# Editing a minibinder against an acyl-CoA transferase

The target is an acyl-CoA transferase from Pseudosulfitobacter, or possibly one domain of it.

Target sequence: MQVDLVIARLKANVPALQDRVRGAGDFAALLRSGSEPQAPTFAHVLYAGIVGVGRPALATGAYRQETATGINIMLTIRTSGADGQKALDDVEELEKAILAALCGWAPSEETGVFQFVRSGMVQFQKGVMRWQIDLTITDQLRISQ

The binder is a helical miniprotein of 69 residues.

Starting sequence: SSELFENDEEVVEELKDILKKGDADEQFKTIKERYGDLLGDSALSFIEENLEHQRFVILAILEEIFKQN

Here is the predicted structure of the unmutated complex.
């Protein structure tokens, strides 16, 4: 699953995160409990769906369509500043490192490479900022007829 | 009752249907009305702030929350 490969990649190539990279189960549990990670930075790698891109090709005996799988990296950043400027500075540096680790990387020979889609702040409350980074990776849907 | 939420597949399909209709405000109101007591304030706040631009992420997180029940 691309999520597990991204988690491993971030742990190996983004020193600021160390081992503080988890998946959707951990993030869902935090939301249910109303808890936040205690560390100054934390990342959650989330599956963000799959879409068909472009027109399908109908070759003899086969259906083929390019797909784009969405991956969201949710950063949770604690800040002591009232306006969040420290957190924004931390995000800028961290995002640069994350994009350097992922953009252009192919997790297997059967996929395309990760591409940047968008990023931005999605929540800021009580000294905790959430920042998302959306990426896609292309692959092919193949169905034998 | 807790029996209503033991059928994760029905809940996930209903959530998908909710996200297909209306704008983000209408979608959030429906989610809060039907699932708000189960989700709690932290999850509702996250959904409210992110639904307009991140509905697929919201769906993925909601699927995980309901699977953990």
């Amino acid at each position: 699953m691309q999520v597990d490969l991204v988690i491993a990649r971030l742990k190996a190539n983004v020193p600021a995160l160390q081992d503080r990279v988890r998946g959707a189960g951990d993030f869902a549990a935090l939301l249910r409990s109303g808890s936040e990670p205690q560390a100054p930075t934390f990342a959650h790698v989330l599956y963000a769906g799959i879409v068909g891109v472009g027109r399908p090709a109908l070759a003899t005996g086969a259906y083929r369509q390019e797909t784009a799988t969405g991956i969201n990296i949710m950063l949770t950043i604690r800040t002591s500043g009232a306006d969040g400027q420290k957190a924004l500075d931390d995000v800028e540096e961290l995002e640069k490192a994350i994009l350097a680790a992922l953009c252009g990387w192919a997790p297997s020979e059967e996929t395309g490479v990760f591409q940047f889609v968008r990023s931005g702040m999605v929540q800021f409350q009580k000294g905790v900022m959430r920042w998302q980074i959306d990426l896609t990776i292309t692959d092919q849907l193949r169905i034998s007829q | 009752s807790s029996e209503l939420f033991e059928n994760d597949e029905e809940v996930v399909e209903e959530l998908k249907d909710i996200l297909k209709k209306g704008d983000a405000d209408e979608q959030f109101k429906t989610i809060k009305e039907r699932y708000g007591d189960l989700l709690g304030d932290s999850a509702l706040s996250f959904i409210e702030e992110n639904l307009e631009h991140q509905r697929f992420v919201i769906l993925a997180i909601l699927e995980e929350i309901f699977k953990q029940n």

The site on the target combines a helix running from Ala24 to Arg32, the following loop at Gly34 and Ser35, and strands carrying Leu46 to Gly49, Asn72, Met74, Val122 to Gln125, Arg130 and Gln132.

Every structure and every verdict on binding here comes from computation, with nothing measured. Each variant is compared with the parent sequence, meaning the best design so far. The first parent is the starting design, which cannot be placed on the target with confidence.

## Ser45Asn

Would Ser45Asn make the binder better? Probably not; predicted binding looks unchanged. The edit trades one small polar side chain for another in the binder's helix 3. Neither version docks convincingly, so there are no contacts to compare, and serine stays.

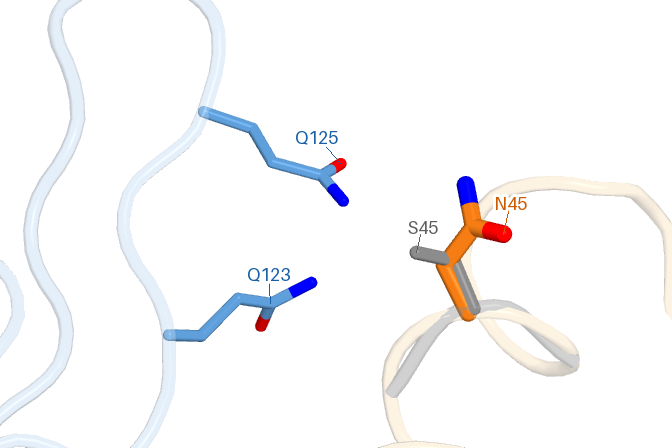
Ser45Asn near target Gln123 and Gln125, with the old side chain in gray, the new one in orange and target residues in blue. Only one of the repeated predictions is pictured each time, with dashes for its possible hydrogen bonds; the discussion ignores those that don't recur across predictions.

## Thr30Ile

Would the Thr30Ile variant be preferred over the parent sequence? No; neither is predicted to bind better. Isoleucine makes this spot in helix 2 more hydrophobic, but the binder still finds no reliable position, and the edit is dropped.

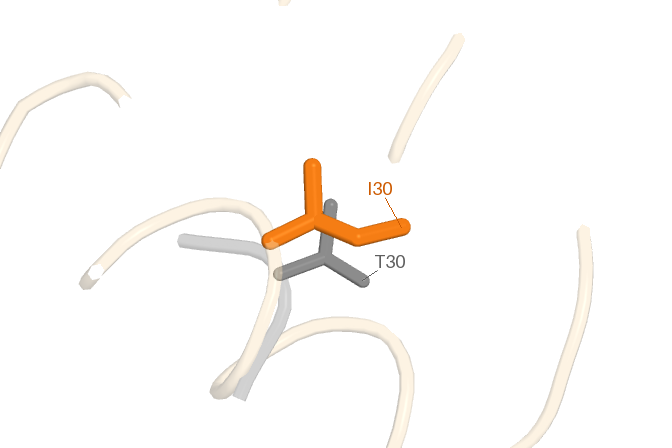
Thr30Ile, with no target residue near enough to draw.

## Leu38Tyr

Is the Leu38Tyr variant a stronger or weaker binder than its parent? Stronger, by prediction. The binder now settles on the target, with Tyr38 of helix 2 lying against target Arg32 and hydrogen-bonding to it through the binder's backbone. An aromatic ring offers a broad surface to arginine's long side chain, which may help fix the placement. Tyr38 is carried forward.

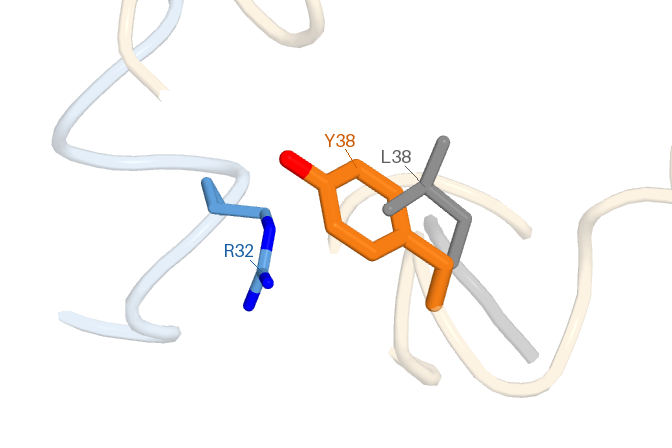
Leu38Tyr beside target Arg32.

## Ala60Gln

Would Ala60Gln improve the binder? Probably, yes. In helix 4, alanine only grazes target Tyr47, whereas glutamine rests against target Ala24 and Tyr47 and hydrogen-bonds to the latter's backbone. Its length and amide tip seem to let it span the target's helix and strand. Binder Phe56 also gains contact with target Tyr47, while binder Gln54 and Val57 lose their packing on target Gln132 and Asn72, respectively. Gln60 joins the parent sequence.

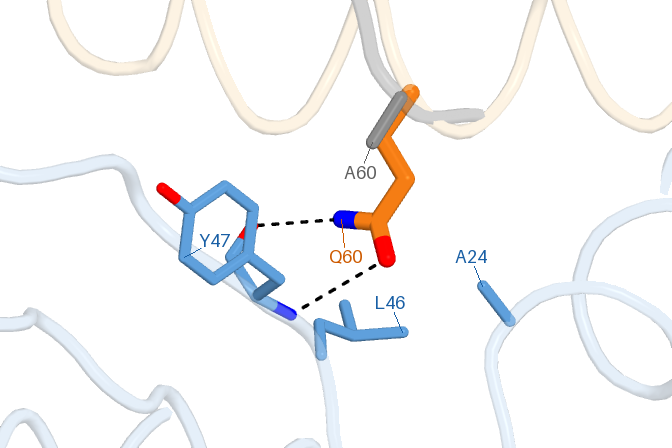
Ala60Gln with target Ala24, Leu46 and Tyr47.

## Ala43Phe

Would the Ala43Phe variant be preferred for engaging the target? No, the parent is predicted to bind far better. Ala43 in helix 3 sits against target Leu31, and with phenylalanine there the binder loses its defined placement. The ring may have too little room among its present neighbors. The edit is dropped.

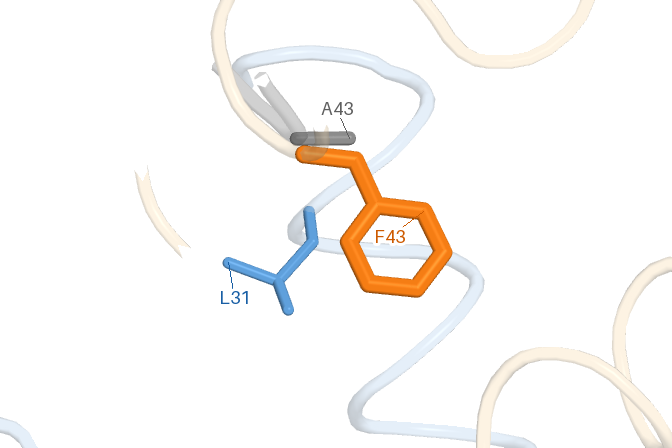
Ala43Phe beside target Leu31.

## Glu49Asp and Asn50His

Is the variant with Glu49Asp and Asn50His stronger or weaker? Neither; it is modelled about on par with the parent, which stays. In helix 3, Glu49 brushes target Val122 and Gln123, and the shorter aspartate brushes only Val122. His50 trades asparagine's faint touch on target Val122 for a hydrogen bond to target Gln132, and binder Ile61 meets target Ala24. Losses may offset these gains: binder Ser45, Phe46 and Phe56 give up contacts with target Gln125, Arg130 and Tyr47, respectively.

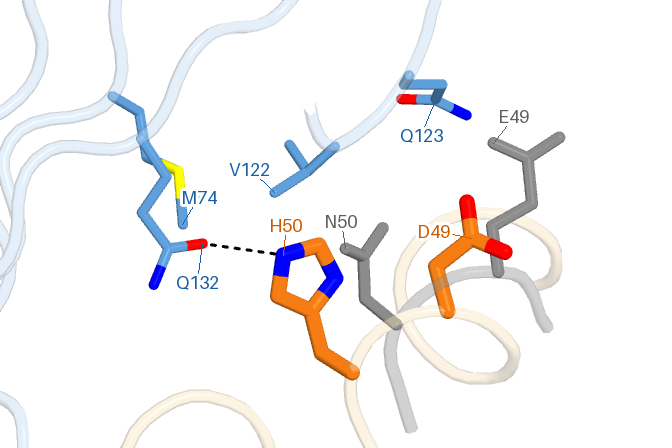
Asn50His and Glu49Asp with target Met74, Val122, Gln123 and Gln132.

## Leu39Arg

Would Leu39Arg make the binder better? Probably not; it looks far worse and is discarded. Leu39 in helix 2 lightly touches target Leu31 and Arg32, while the variant has no dependable docking. A long, positive side chain so near target Arg32 could cause repulsion or crowding.

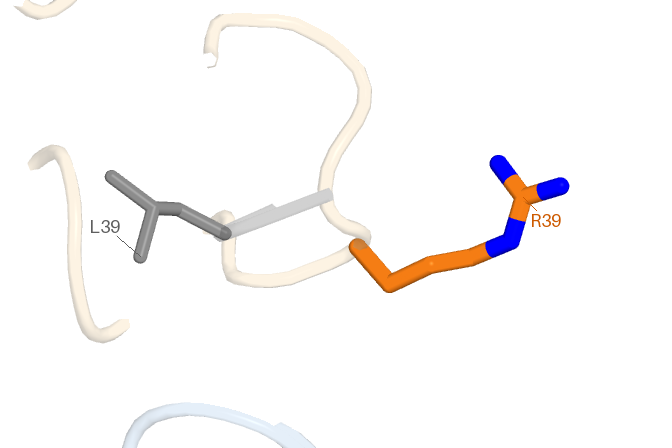
Leu39Arg laid onto the parent's pose, with no target residue near enough to draw.

## Tyr38Asp and Ala43Ser

Would the variant with Tyr38Asp and Ala43Ser be preferred? No, the parent is expected to bind better and is kept. Asp38 hardly reaches target Arg32, where tyrosine lay against it. Ser43 replaces alanine's packing on target Leu31 with hydrogen bonds to the backbone of target Leu31 and Arg32. Packing may matter more here than opposite charge or added hydrogen bonds, though the two edits cannot be judged separately.

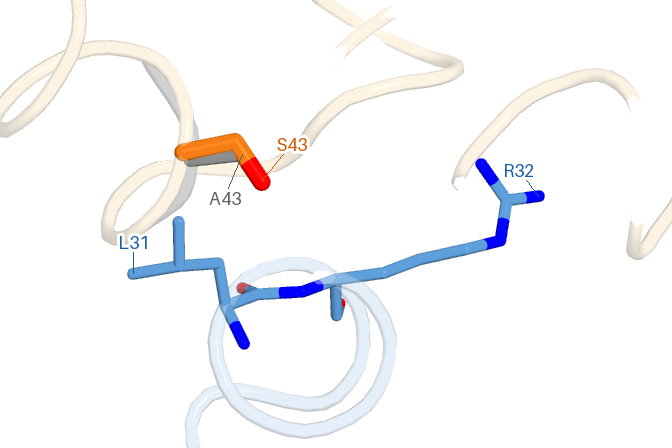
Ala43Ser with target Leu31 and Arg32.

## Phe46Gln and Glu64Asp

Do Phe46Gln and Glu64Asp give a stronger or weaker binder? Far weaker, in prediction, with no trustworthy placement. In the parent, Phe46 of helix 3 nestles among target Phe27, Leu31, Met74 and Arg130, and Glu64 of helix 4 covers target Ala24 and Gly25. Glutamine brings a polar group to a largely hydrophobic patch, and aspartate has a shorter reach. Either could be responsible, and neither is kept.

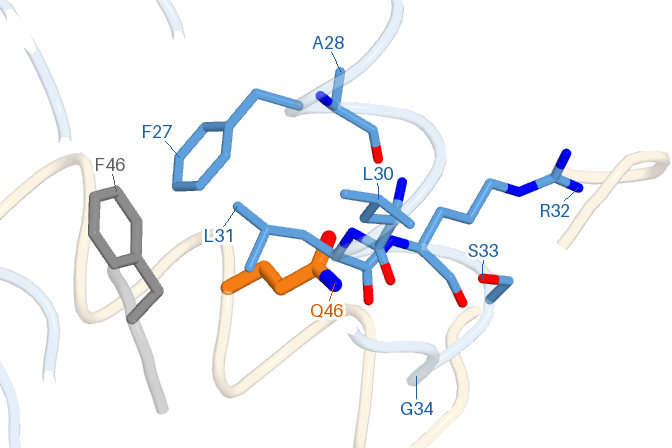
Phe46Gln laid onto the parent's pose, with target residues including Phe27, Ala28, Leu31 and Arg32.

## Ile65Pro

Would Ile65Pro improve the binder? Probably not; it looks worse and is set aside. Ile65 leans on target Ala28 and Arg32, and the variant no longer docks reliably. Proline lacks the backbone hydrogen that a helix needs for its internal bonds, so it may distort helix 4.

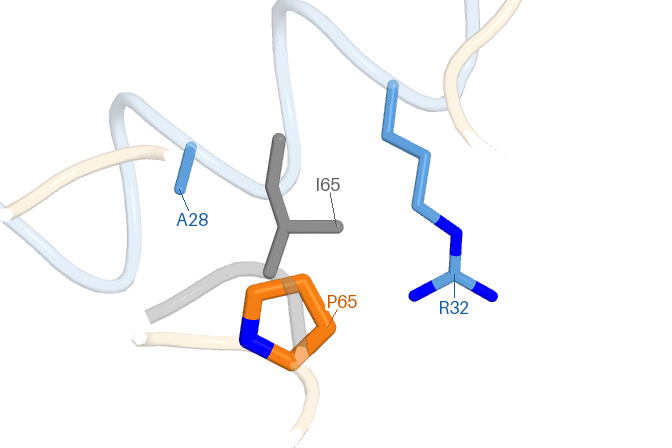
Ile65Pro with target Ala28 and Arg32.

## Tyr38Leu and Ile65Leu

Would the variant with Tyr38Leu and Ile65Leu be preferred? No, the parent has better computed binding and stays. Binder Tyr38 and Ile65 both meet target Arg32, with Ile65 also on target Ala28, and with two leucines the placement becomes uncertain. Undoing the earlier tyrosine gain is a plausible cause, although the altered branching at position 65 may contribute.

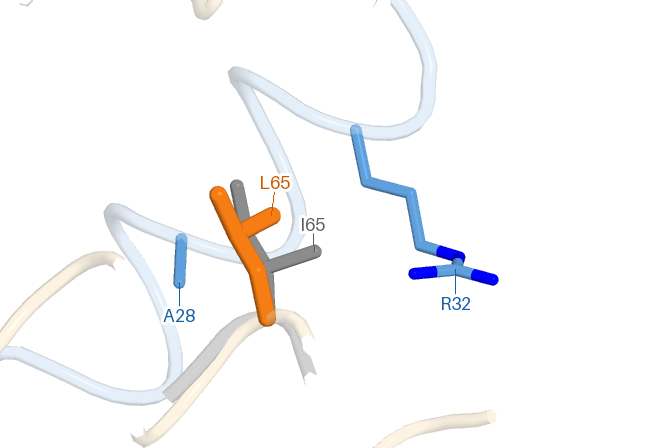
Ile65Leu with target Ala28 and Arg32.

## Ser42Glu and Phe56Val

Is the variant with Ser42Glu and Phe56Val stronger or weaker? Far stronger, by prediction. Ser42 in helix 3 only skims target Leu31 and Gly34. Glutamate lies against target Gly34, hydrogen-bonds to the side chain and backbone of target Ser35, and forms a salt bridge with target Arg130. In helix 4, Val56 covers target Tyr47, Ala48 and Gly49, as phenylalanine did.

Binder Phe46 also gains packing on target Gln123, and binder Asn50 bonds to the backbone of target Val122. The contacts point toward glutamate's reach and charge, but neither edit is tested alone. Both enter the parent sequence.

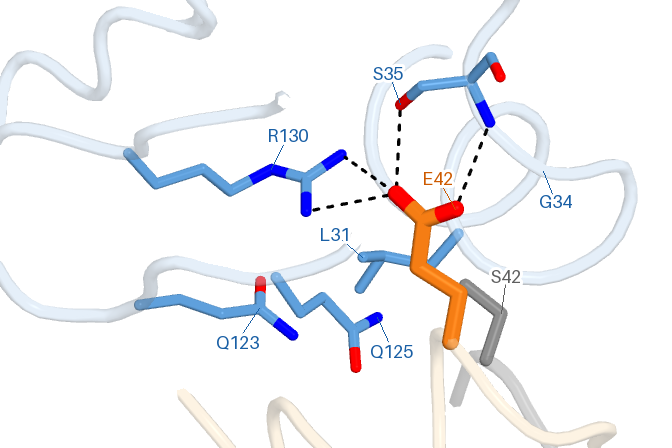
Ser42Glu with target Leu31, Gly34, Ser35, Gln123, Gln125 and Arg130.

## Ile65Ala

Would Ile65Ala make the binder better? Probably not; it looks unchanged. Alanine retains only a trace of isoleucine's contact with target Ala28 and Arg32, while binder Glu42 picks up target Leu31. A bulky side chain at position 65 appears dispensable in this parent, but without a gain the edit is not adopted.

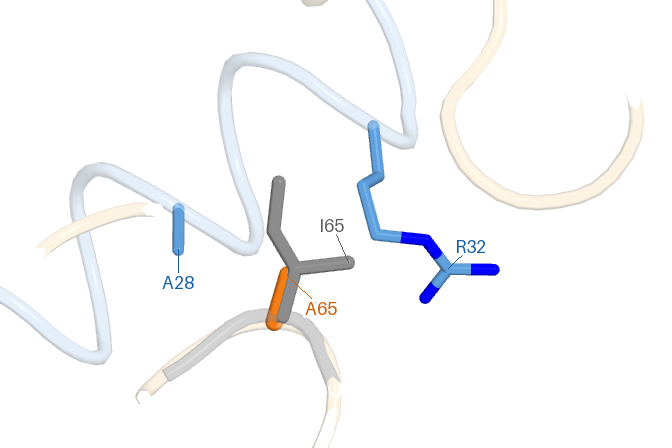
Ile65Ala with target Ala28 and Arg32.

## Ala43Phe and Glu49Lys

Would the variant with Ala43Phe and Glu49Lys be preferred? No, the parent is predicted to bind far better and is retained. Its Ala43 rests on target Leu31, and its Glu49 grazes target Val122, Gln123 and Phe124. The variant cannot be placed reliably. This resembles the result for Ala43Phe alone, though the charge reversal could add to the loss.

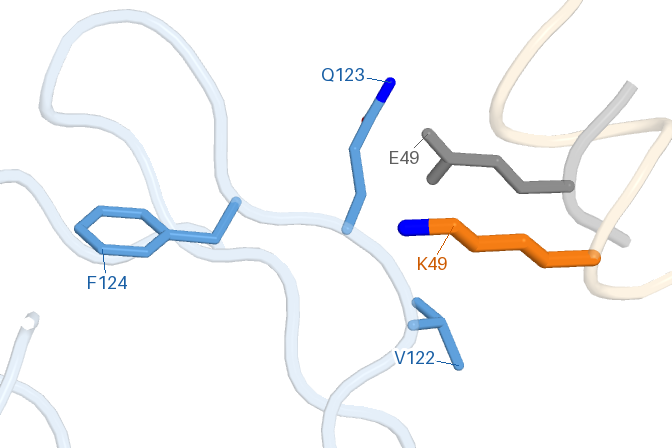
Glu49Lys with target Val122, Gln123 and Phe124.

## Glu49Lys

Is Glu49Lys alone stronger or weaker than the parent? Weaker, as modelled, so it is dropped. Lysine still grazes target Val122 and Gln123, though no longer Phe124. The clearer losses lie elsewhere: binder Glu42 gives up its hydrogen bonds to target Ser35, and binder Phe46 leaves target Gln123. In this setting, a peripheral edit may be shifting helix 3.

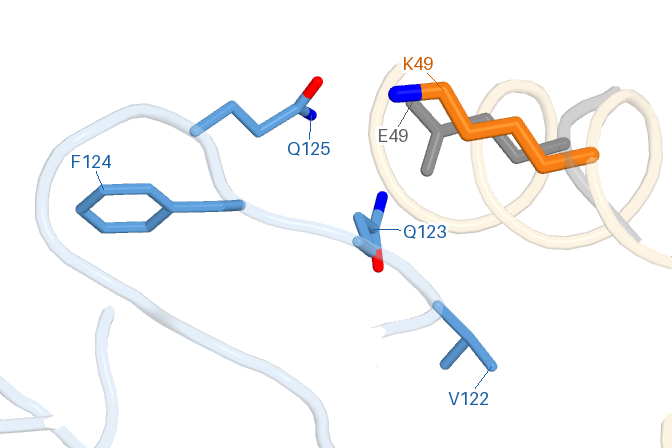
Glu49Lys with target Val122, Gln123, Phe124 and Gln125.

## Gln68Val

Would Gln68Val improve the binder? Probably not; predicted binding is about the same. Near the end of helix 4, Gln68 just reaches target Gly25 and Ala29, and valine makes no lasting contact. There seems to be little to lose here, and glutamine stays.

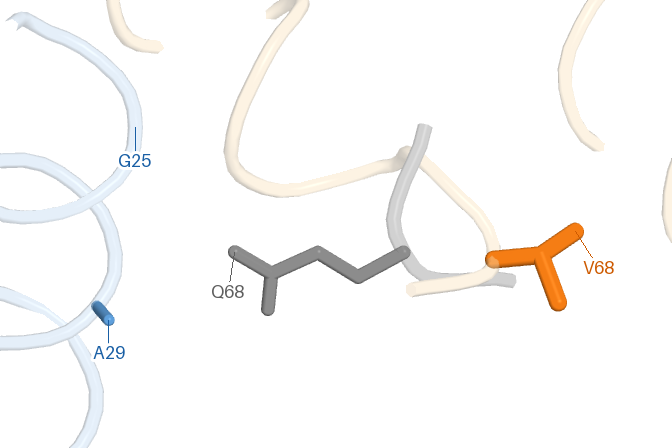
Gln68Val with target Gly25 and Ala29.

## Ser45Glu and Val57Thr

Would the variant with Ser45Glu and Val57Thr be preferred? No, the parent is expected to bind better. Binder Ser45 hydrogen-bonds to target Gln123 and Gln125, while glutamate keeps only the latter. Binder Val57 sits on target Ala48, whereas threonine meets target Leu46 and bonds to target Asn72 and the backbone of target Tyr47.

Binder Glu42 gains target Leu31 but loses its bond to the backbone of target Ser35. Binder Phe46 leaves target Gln123, and binder Asn50 loses its bond to target Val122. These losses along helix 3 may outweigh threonine's new bonds. Both edits are dropped, with their separate effects unknown.

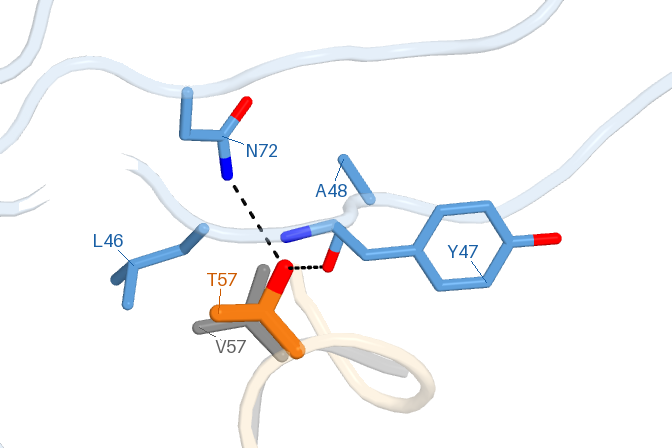
Val57Thr with target Leu46, Tyr47, Ala48 and Asn72.

## Ala24Ser, Ala43Phe and Ile65Ala

Do Ala24Ser, Ala43Phe and Ile65Ala together give a stronger or weaker binder? Stronger, by prediction, and all three are carried forward. Where Ala43 met only target Leu31, Phe43 spreads over target Ala28, Leu31 and Arg32, with a hydrogen bond between its backbone and that of Leu31. Ala65 largely withdraws from target Ala28 and Arg32, and binder Ile61 also leaves target Ala28. Binder position 24, in helix 2, has no steady target contact before or after.

Why might phenylalanine fit now? Its ring uses the same target residues that Ile65 covered, so the smaller alanine plausibly makes room for it. That would explain why Ala43Phe fares badly whenever Ile65 is present, although a contribution from Ala24Ser cannot be excluded.

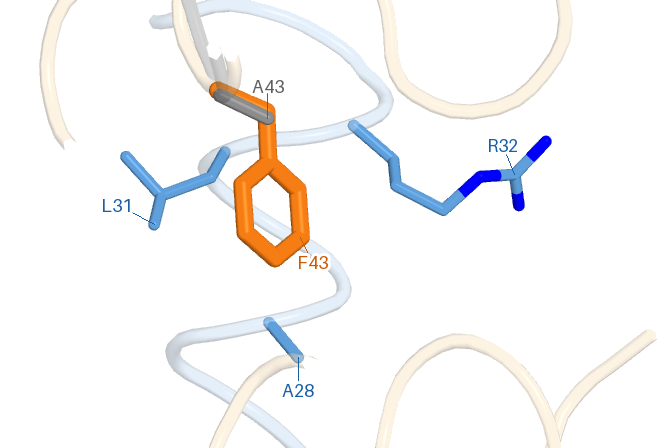
Ala43Phe with target Ala28, Leu31 and Arg32.

## Glu49Lys in the Phe43 parent

Would Glu49Lys make this parent better? Probably not; it looks unchanged, and glutamate stays. Glu49 now lies against target Gln123, while lysine moves to target Val122, and binder Phe46 loses its packing on target Arg130. The contacts do not clearly explain why the earlier penalty disappears.

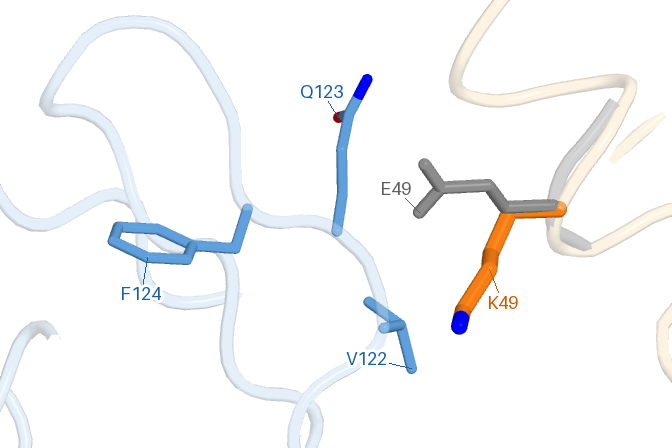
Glu49Lys beside target Val122, Gln123 and Phe124.

## The resulting design

The best design overall carries Ala24Ser, Leu38Tyr, Ser42Glu, Ala43Phe, Phe56Val, Ala60Gln and Ile65Ala. It has a confidently modelled interface and is predicted to bind far better than the start.

Final sequence: SSELFENDEEVVEELKDILKKGDSDEQFKTIKERYGDYLGDEFLSFIEENLEHQRVVILQILEEAFKQN

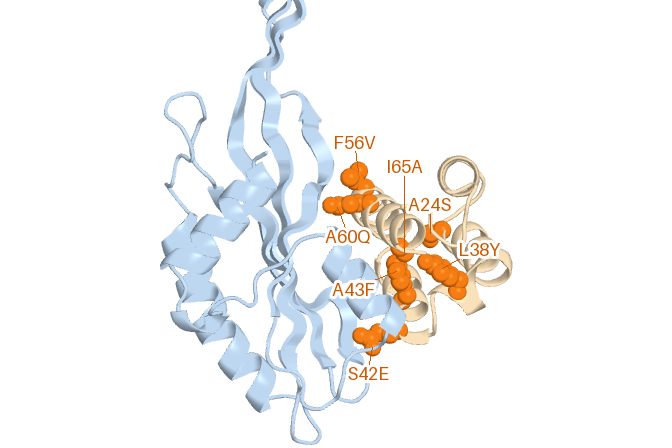
The whole final complex, with the target in pale blue, the binder in pale orange and side chains that differ from the start as orange spheres.

## What this target wants from a binder

The predictions favor aromatic side chains against the target's helix: binder Tyr38 on target Arg32, binder Phe43 across target Ala28, Leu31 and Arg32, and binder Phe46 among target Phe27, Leu31 and Met74. Phe43 is favored only in designs that also have the small Ala65, which arrives together with Ser24.

Around that core, they favor polar side chains long enough to meet a partner. Binder Glu42 links target Ser35 and Arg130, binder Ser45 bonds to target Gln123 and Gln125, and binder Gln60 reaches the backbone of target Tyr47. In the final model, binder Asn50 bonds to the backbone of target Val122, and binder Gln54 to target Asn72 and Gln132. Compact valines at binder positions 56 and 57 cover the strand around target Ala48, while binder Ile61 and Glu64 rest on the target's helix.

The predictions disfavor arginine at binder position 39, proline at 65, and Phe43 alongside Ile65. They also disfavor the paired edits that remove Tyr38, replace Phe46 and Glu64, or replace Ser45 and Val57. Edits at binder positions 49 and 68 bring no predicted gain.